The binder covers a largely hydrophobic patch of methylenetetrahydrofolate reductase from Pseudomonadota, made up of one face of a helix, the edge of a neighboring strand and nearby loops. All structures here are models, and every effect on binding is a computed estimate with no experiment behind it.

Target sequence: MDAGANRAITQFFFDVESYLRFRDRCVSAGIDVEIIPGILPVSNFKQAKKFADMTNVRIPSWMSLMFEGLDDDAETRKLVGANIAMDMVKILSREGVKDFHFYTLNRAEMSYAICHTLGVRPGL

Starting sequence of the 94-residue minibinder: DPLLRFLRLFLSFIDFFAEHRAKGLSFREIFDLFQSEYEEEIEALLAAAGDDDDDDDDDDDDDFVLRLRDKDGRRRFTFTLHFDVVTAHVRLDQ

Structure prediction before any mutation:
Amino acid sequence: MDAGANRAITQFFFDVESYLRFRDRCVSAGIDVEIIPGILPVSNFKQAKKFADMTNVRIPSWMSLMFEGLDDDAETRKLVGANIAMDMVKILSREGVKDFHFYTLNRAEMSYAICHTLGVRPGL
Amino acid sequence: DPLLRFLRLFLSFIDFFAEHRAKGLSFREIFDLFQSEYEEEIEALLAAAGDDDDDDDDDDDDDFVLRLRDKDGRRRFTFTLHFDVVTAHVRLDQ
């Protein structure tokens, strides 16, 4: 039953376990809002790092290693980024997640994410 | 895997959109050009999904919705593109 229910989309993340813990805490607290994970598929890793720094999202070291040496190979970067995002979806799907939001790094979405982060987590 | 093919196309579309938006094209114009230029990759996605009961018309001027199934009909993929912000929403329907 979805009468009057709201859906919330998380800020993007690369640490799936952090999302799952947040969701589990919401469920334990009786929150009935569907928590949709926001996933950022990455191919331009330099741009993604800048965006993550601006929004206080950590880039895992394994991710940096996967993009190492690929600055001049955009097609391989897209394949790597697509596989990372797919693996996150598969892991989350096993944990019962059915809906996924995919962010982009376009200017409008970047401005929105910065404003949302500042408004929700003052001082974080 | 239709999800992997979609994600690769999604990333390619983002690059394509940024390039052509800078030239002043609207989202609809860019989307039409992308479909023409990436026809083989899009056809591969549709073939991998195995569903040509095409629902790519949407109910909202700001959204484009594509619903695909595995060739076996086991998984459903709902892709929603929001025209005013280039994002995607994926629903896995078991």
């Amino acid at each position: 039953m979805d009468a009057g229910a709201n859906r919330a989309i998380t800020q993007f993340f690369f640490d799936v376990e952090s999302y799952l813990r947040f969701r589990d805490r919401c469920v334990s607290a009786g929150i009935d809002v569907e928590i949709i994970p926001g996933i950022l598929p990455v191919s331009n890793f330099k741009q993604a790092k800048k965006f993550a720094d601006m929004t206080n999202v950590r880039i895992p070291s394994w991710m940096s290693l996967m993009f190492e040496g690929l600055d001049d190979d955009a097609e391989t970067r897209k394949l790597v980024g697509a596989n990372i995002a797919m693996d996150m979806v598969k892991i989350l799907s096993r944990e019962g997640v059915k809906d996924f939001h995919f962010y982009t790094l376009n200017r409008a979405e970047m401005s929105y994410a910065i404003c949302h982060t500042l408004g929700v987590r003052p001082g974080l | 895997d239709p999800l992997l093919r979609f994600l690769r196309l999604f990333l390619s579309f983002i690059d394509f959109f940024a390039e052509h938006r800078a030239k002043g094209l609207s989202f609809r114009e860019i989307f039409d050009l992308f479909q023409s230029e990436y026809e083989e990759e899009i056809e591969a996605l549709l073939a991998a999904a195995g569903d040509d009961d095409d629902d790519d018309d949407d109910d909202d001027d700001d959204d484009f919705v594509l619903r695909l199934r595995d060739k076996d009909g086991r998984r459903r993929f709902t892709f929603t593109l929001h025209f005013d912000v280039v994002t995607a929403h994926v629903r896995l329907d078991q």

The binder's first helix lays Leu3, Leu4, Leu7, Phe10 and Leu11 across the patch, against target residues that include Pro41, Ala82, Met86 and Phe102. Its fourth strand, from Val86 to Leu92, pairs through backbone hydrogen bonds with the target's Lys98, Phe100, Phe102 and Thr104. Each step makes one or more swaps in the binder and is compared with the reference, the best design up to that point.

L7I+R8E+A88D is predicted to bind worse than the starting design. Binder Leu7 had rested among target Ala82, Ala85, Met86 and Phe102, Arg8 against target Leu79, and Ala88 against target Phe102. The variant cannot be placed reliably. An acid beside a nonpolar ring, as at position 88, is a plausible cost, though the swaps cannot be separated.

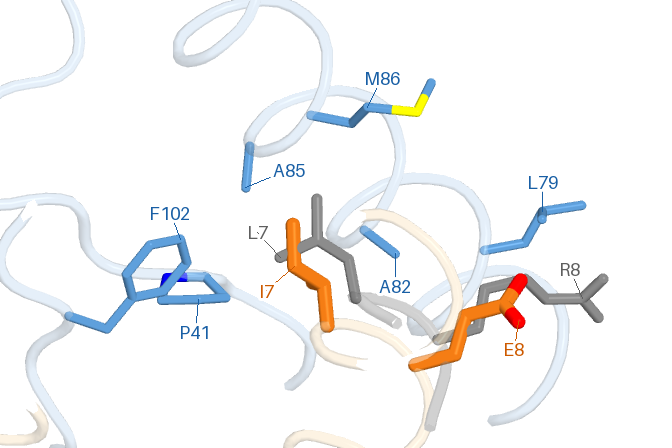
L7I and R8E near target Leu79, Ala82, Met86 and Phe102, with old side chains in gray, new ones in orange and target residues in blue. Here and below, any dashes link polar atoms that lie close in one sampled model; the text follows the consensus of the predictions, so the two can differ.

L4F scores level with the reference. The ring keeps the leucine's contacts with target Ala82, Asn83 and Met86 and also reaches Leu79. Nearby, target Lys78 loses a hydrogen bond from binder Ser12 and gains contact with Asp15. The larger side chain fits without clear benefit, and the reference stays.

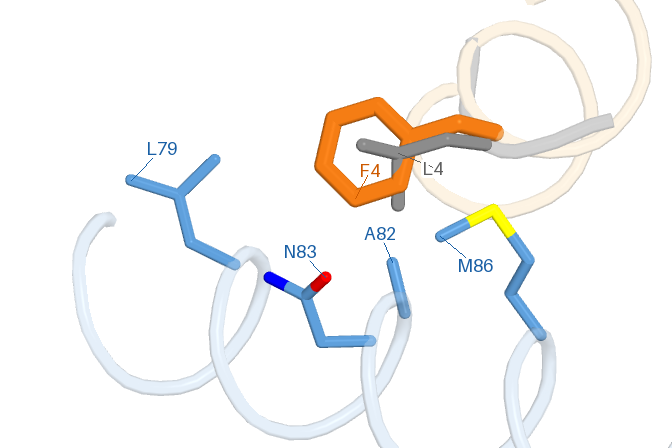
L4F with target Leu79, Ala82, Asn83 and Met86.

With D15E, predicted binding is essentially unchanged. Binder Asp15 only grazes target Lys78, whereas the longer glutamate forms a salt bridge with it. Exposed ion pairs often gain little over their interactions with water, which may apply here.

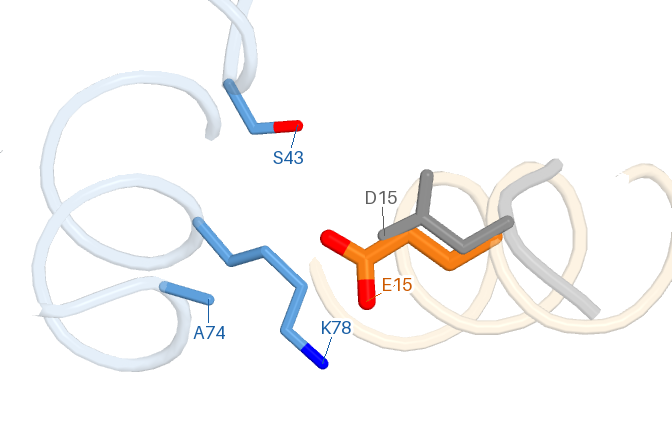
D15E with target Ser43, Ala74 and Lys78.

D1E+L3F+L7Y scores far below the reference. Binder Asp1 had a salt bridge with target Lys90, Leu3 lay on target Met86 and Val89, and Leu7 occupied the middle of the patch. No dependable pose emerges. The aromatic rings may crowd the helix, and the tyrosine would bring a hydroxyl into nonpolar surroundings.

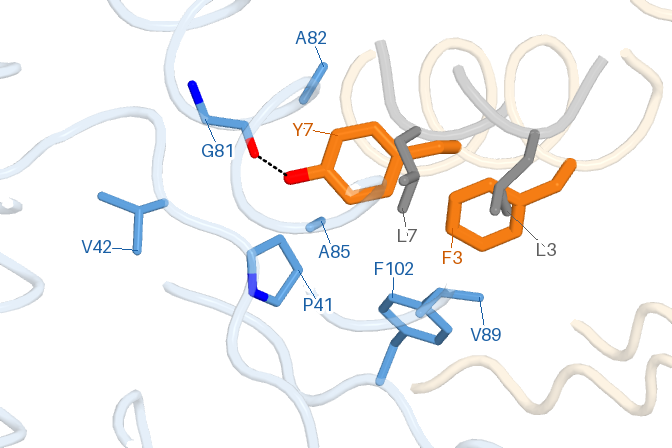
L7Y and L3F near target Pro41, Ala82, Ala85, Val89 and Phe102.

L4F+D61G+L92I is predicted to bind far better and becomes the reference. Binder Phe4 again reaches target Leu79. Ile92, like the leucine before it, hydrogen-bonds to the backbone of target Lys98 and leans on Phe100, while binder Arg91 gains contact with that lysine. Loop position 61 has no lasting contact either way. Since L4F alone was neutral, the gain seems to need at least one of the other swaps. Isoleucine's preference for strands could help, as could one less charge in a very acidic loop.

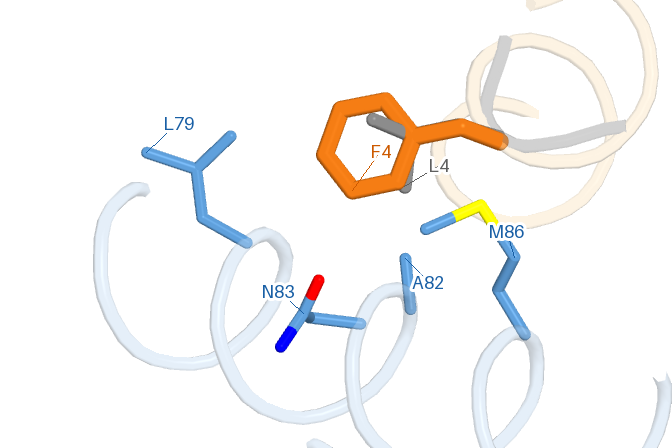
L4F against target Leu79, Ala82, Asn83 and Met86.

D1S+R8L+F79L falls below the new reference in score. Ser1 retains only a trace of the contact Asp1 makes here with target Met86, while Leu8 keeps target Leu79 and adds Lys78. Binder position 79, in the third strand, stays off the interface. These contacts do not explain the drop, and an effect on the binder's own fold is possible.

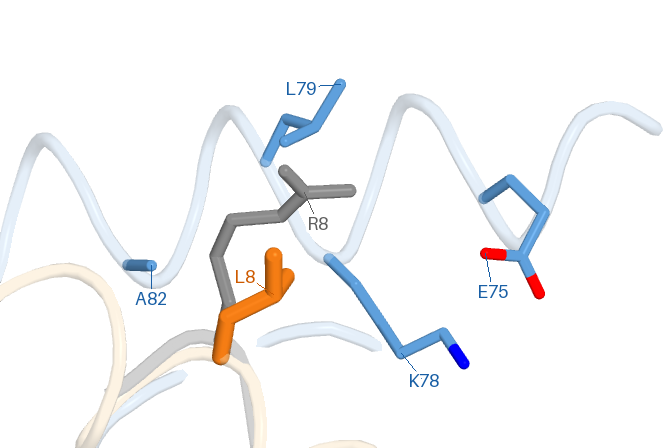
R8L with target Glu75, Lys78, Leu79 and Ala82.

V85S scores above the reference and replaces it. In the loop before the binder's pairing strand, the valine brushes target Thr104 and Glu109, and the serine brushes Arg107 instead. Such faint contacts leave the cause of this single swap's gain unclear.

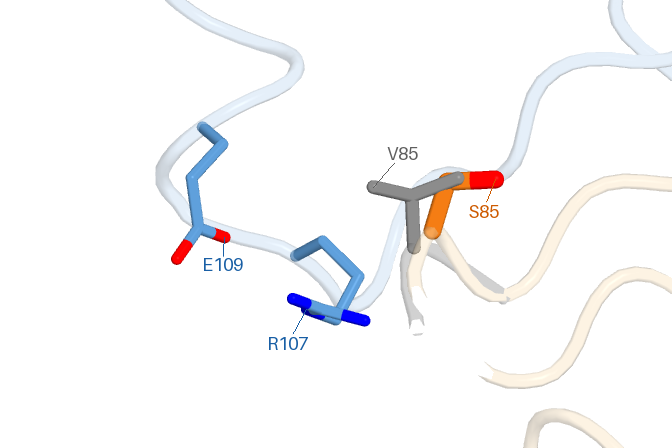
V85S beside target Arg107 and Glu109.

D1S+E43D+D55N is predicted to bind better, and all three swaps are carried forward. Binder Asp1 gives up the salt bridge it makes in this reference with target Lys90, leaving a serine that skims Met86. Position 43, in the second helix, and loop position 55 never hold on to the target. The bridge appears dispensable, but the contacts do not account for the gain, and D1S also appeared in a set that lost.

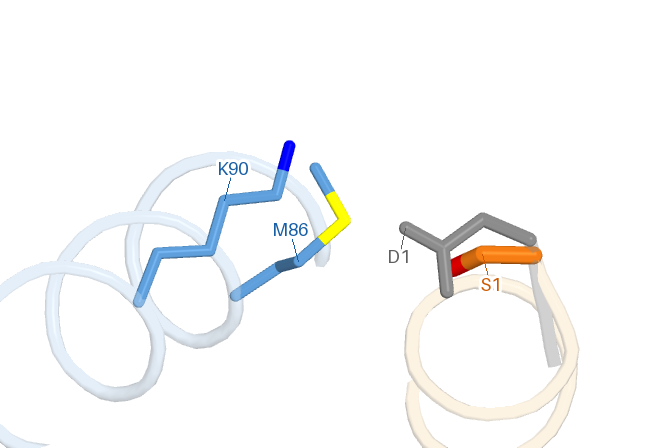
D1S near target Met86 and Lys90.

For L3V+D15N+I92L, the score is far below the reference. The shorter Val3 loses hold of target Met86 and Val89. Asn15 trades the salt bridge that Asp15 now makes with target Lys78 for a hydrogen bond to Ser43. Leu92 keeps the isoleucine's contacts, although binder His89 comes off target Phe100 and binder Val86 meets target Asn106. Lost hydrophobic cover at position 3 is a reasonable suspect, but reversing the earlier swap at 92 could also matter.

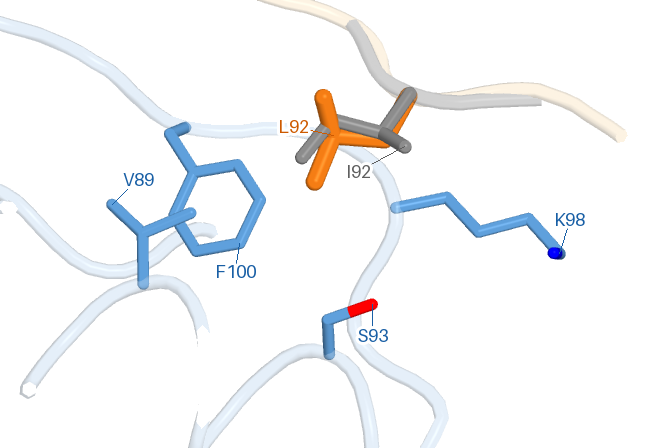
I92L with target Val89, Ser93, Lys98 and Phe100.

F4L+V90H+R91E is predicted to bind much worse. Besides removing the ring at position 4, it alters the pairing strand, where binder Val90 bonds to the backbone of target Phe100 and rests on Phe102, and Arg91 forms a salt bridge with target Asp99. The variant's placement is uncertain. Histidine is a polar substitute for valine, and Glu91 would probably repel Asp99, despite suiting the target's nearby Lys98.

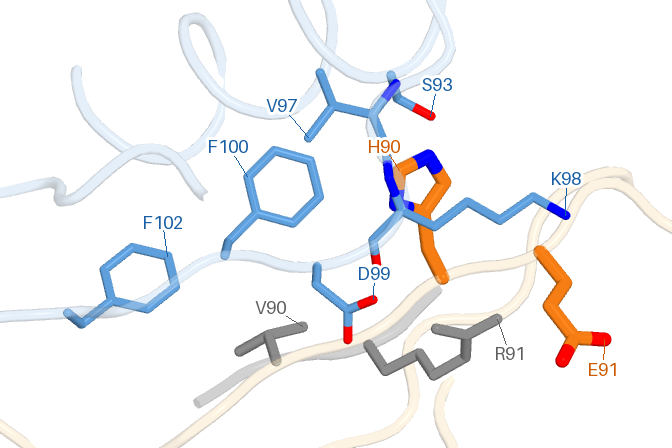
V90H and R91E near target Lys98, Asp99, Phe100 and Phe102, with the variant overlaid on the earlier design's pose.

F4V+A88E+H89N also scores far below the reference. Binder His89 had touched target Ile36 and hydrogen-bonded to Asp99 and the backbone of Phe100, while Ala88 paired with target Phe102. With no trustworthy pose, the causes can only be inferred: valine covers less of the target helix than Phe4, asparagine may miss the histidine's partners, and position 88 again receives a charge.

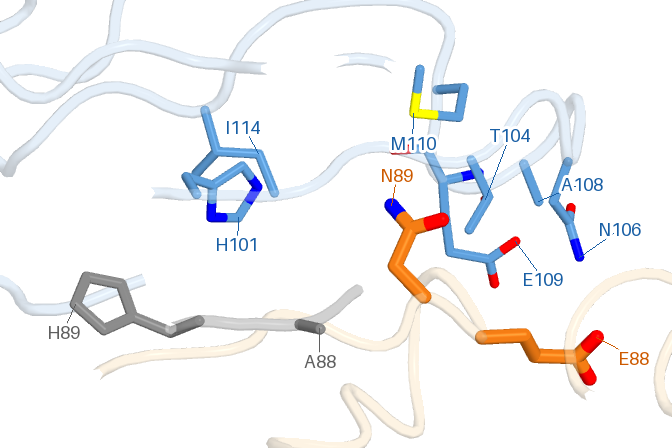
H89N and A88E near target His101, Thr104, Glu109 and Met110, with the variant superimposed on the earlier design's pose.

Q94N leaves predicted binding about where it was. The binder's terminal glutamine only just reaches target Ser93, and the shorter asparagine makes no lasting contact, so this end seems to contribute little.

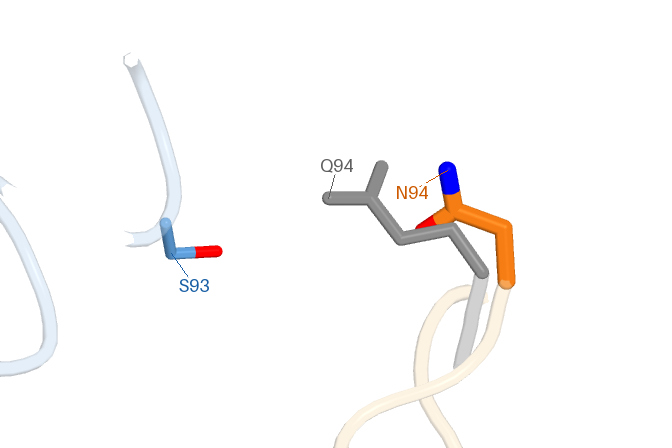
Q94N beside target Ser93.

F4Y+S12Y+A88G is predicted to bind far worse. Binder Phe4 had spanned target Leu79 to Met86, Ser12 had grazed target Lys78, and Ala88 had bonded to the backbone of target Phe102. The models settle on no convincing arrangement. Glycine can make the same backbone bond but may loosen the strand, and either tyrosine could be awkward to accommodate.

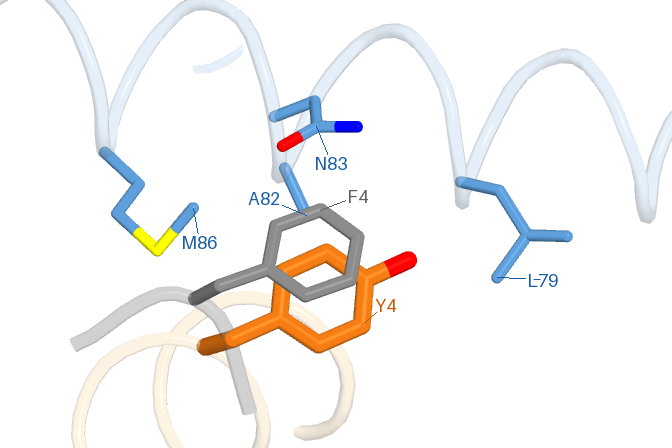
F4Y with target Leu79, Ala82, Asn83 and Met86.

S85N scores about the same as the reference. The binder's light touch shifts from target Glu109 to Thr104, consistent with a peripheral site where either small polar residue serves.

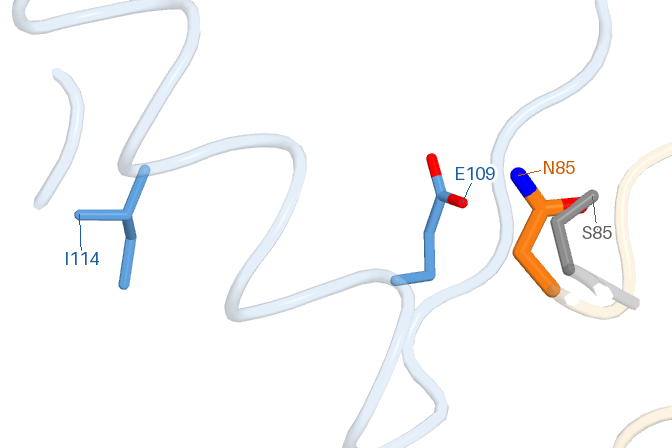
S85N near target Glu109 and Ile114.

The score for F10V+R75I+S85E lies far below the reference. Binder Phe10 had bridged target Pro41, Phe102 and Thr104, loop residue Arg75 had no steady partner, and Ser85 had grazed target Glu109. The variant has no well-defined pose. Valine would likely leave a gap where the ring sat, and Glu85 could repel Glu109.

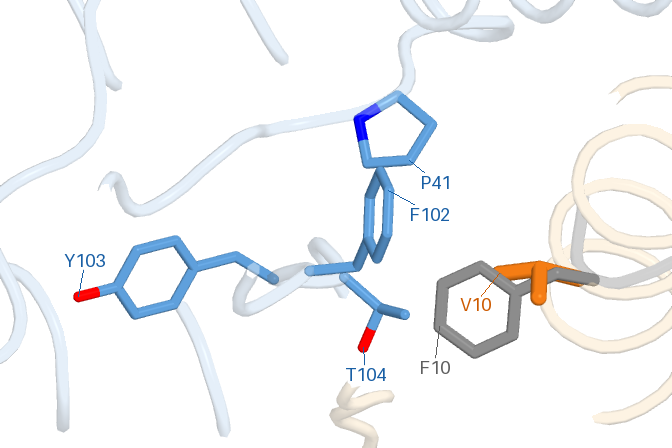
F10V with target Pro41, Phe102, Tyr103 and Thr104.

L7I+R8L+S85Y is predicted to bind about as well as the reference. Ile7 keeps the leucine's contacts and adds target Pro41, Leu8 adds target Lys78, and Tyr85 skims target Thr104. Meanwhile, binder Leu11 loses target Gly81 and binder His89 loses target Phe100. Isoleucine thus looks acceptable at position 7, which points toward R8E or A88D in the first step's loss, although the background differs.

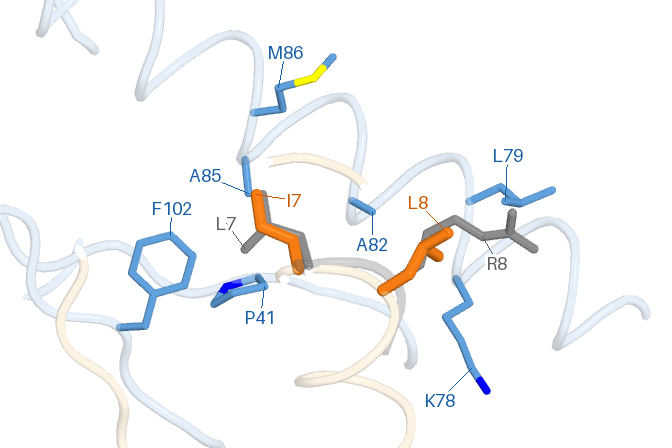
L7I and R8L with target Pro41, Lys78, Leu79, Ala82, Met86 and Phe102.

I14T makes no appreciable difference to the score. Threonine, branched like isoleucine but more polar, still rests on target Thr104, and binder Phe10 gains contact with target Tyr103. This end of the helix apparently tolerates some polarity, and the reference stays.

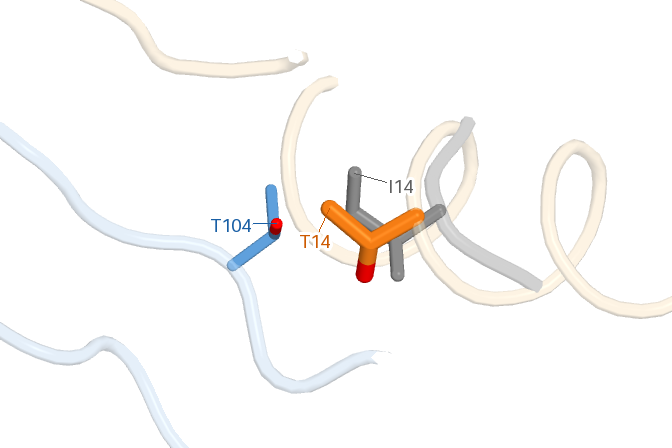
I14T against target Thr104.

The best design overall carries D1S+L4F+E43D+D55N+D61G+V85S+L92I. It is predicted to bind far better than the starting design, with a confidently modeled interface.

Final sequence: SPLFRFLRLFLSFIDFFAEHRAKGLSFREIFDLFQSEYEEEIDALLAAAGDDDDNDDDDDGDDFVLRLRDKDGRRRFTFTLHFDSVTAHVRIDQ

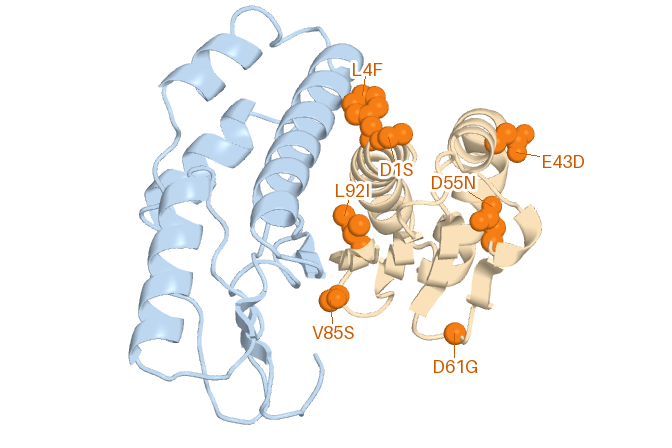
The final complex, with the target in pale blue, the binder in pale orange and side chains that differ from the start as orange spheres.

Against this target, the predictions favor a hydrophobic helix beside a well-paired strand. On the binder's helix, that means leucine at 3 for target Met86 and Val89, phenylalanine or leucine at 4, leucine or isoleucine at 7 over target Ala82, Ala85 and Phe102, and Phe10 and Leu11 reaching target Pro41. An acid at 15 can pair with target Lys78, though lengthening it brings no predicted gain.

On the strand, the favored binder residues are a small Ala88, His89 and Arg91 for target Asp99, and branched, nonpolar Val90 and Ile92 over target Phe102 and Phe100. Position 85 does well with serine or asparagine, and positions 14 and 94 allow some variation.

The lower-scoring designs suggest avoiding valine at 3, 4 or 10, aromatic bulk at 3 and 7, acids or glycine at 88, histidine at 90 and a charge reversal at 91. Each of these came with other swaps, so the predictions weigh against the combinations more firmly than against any single residue.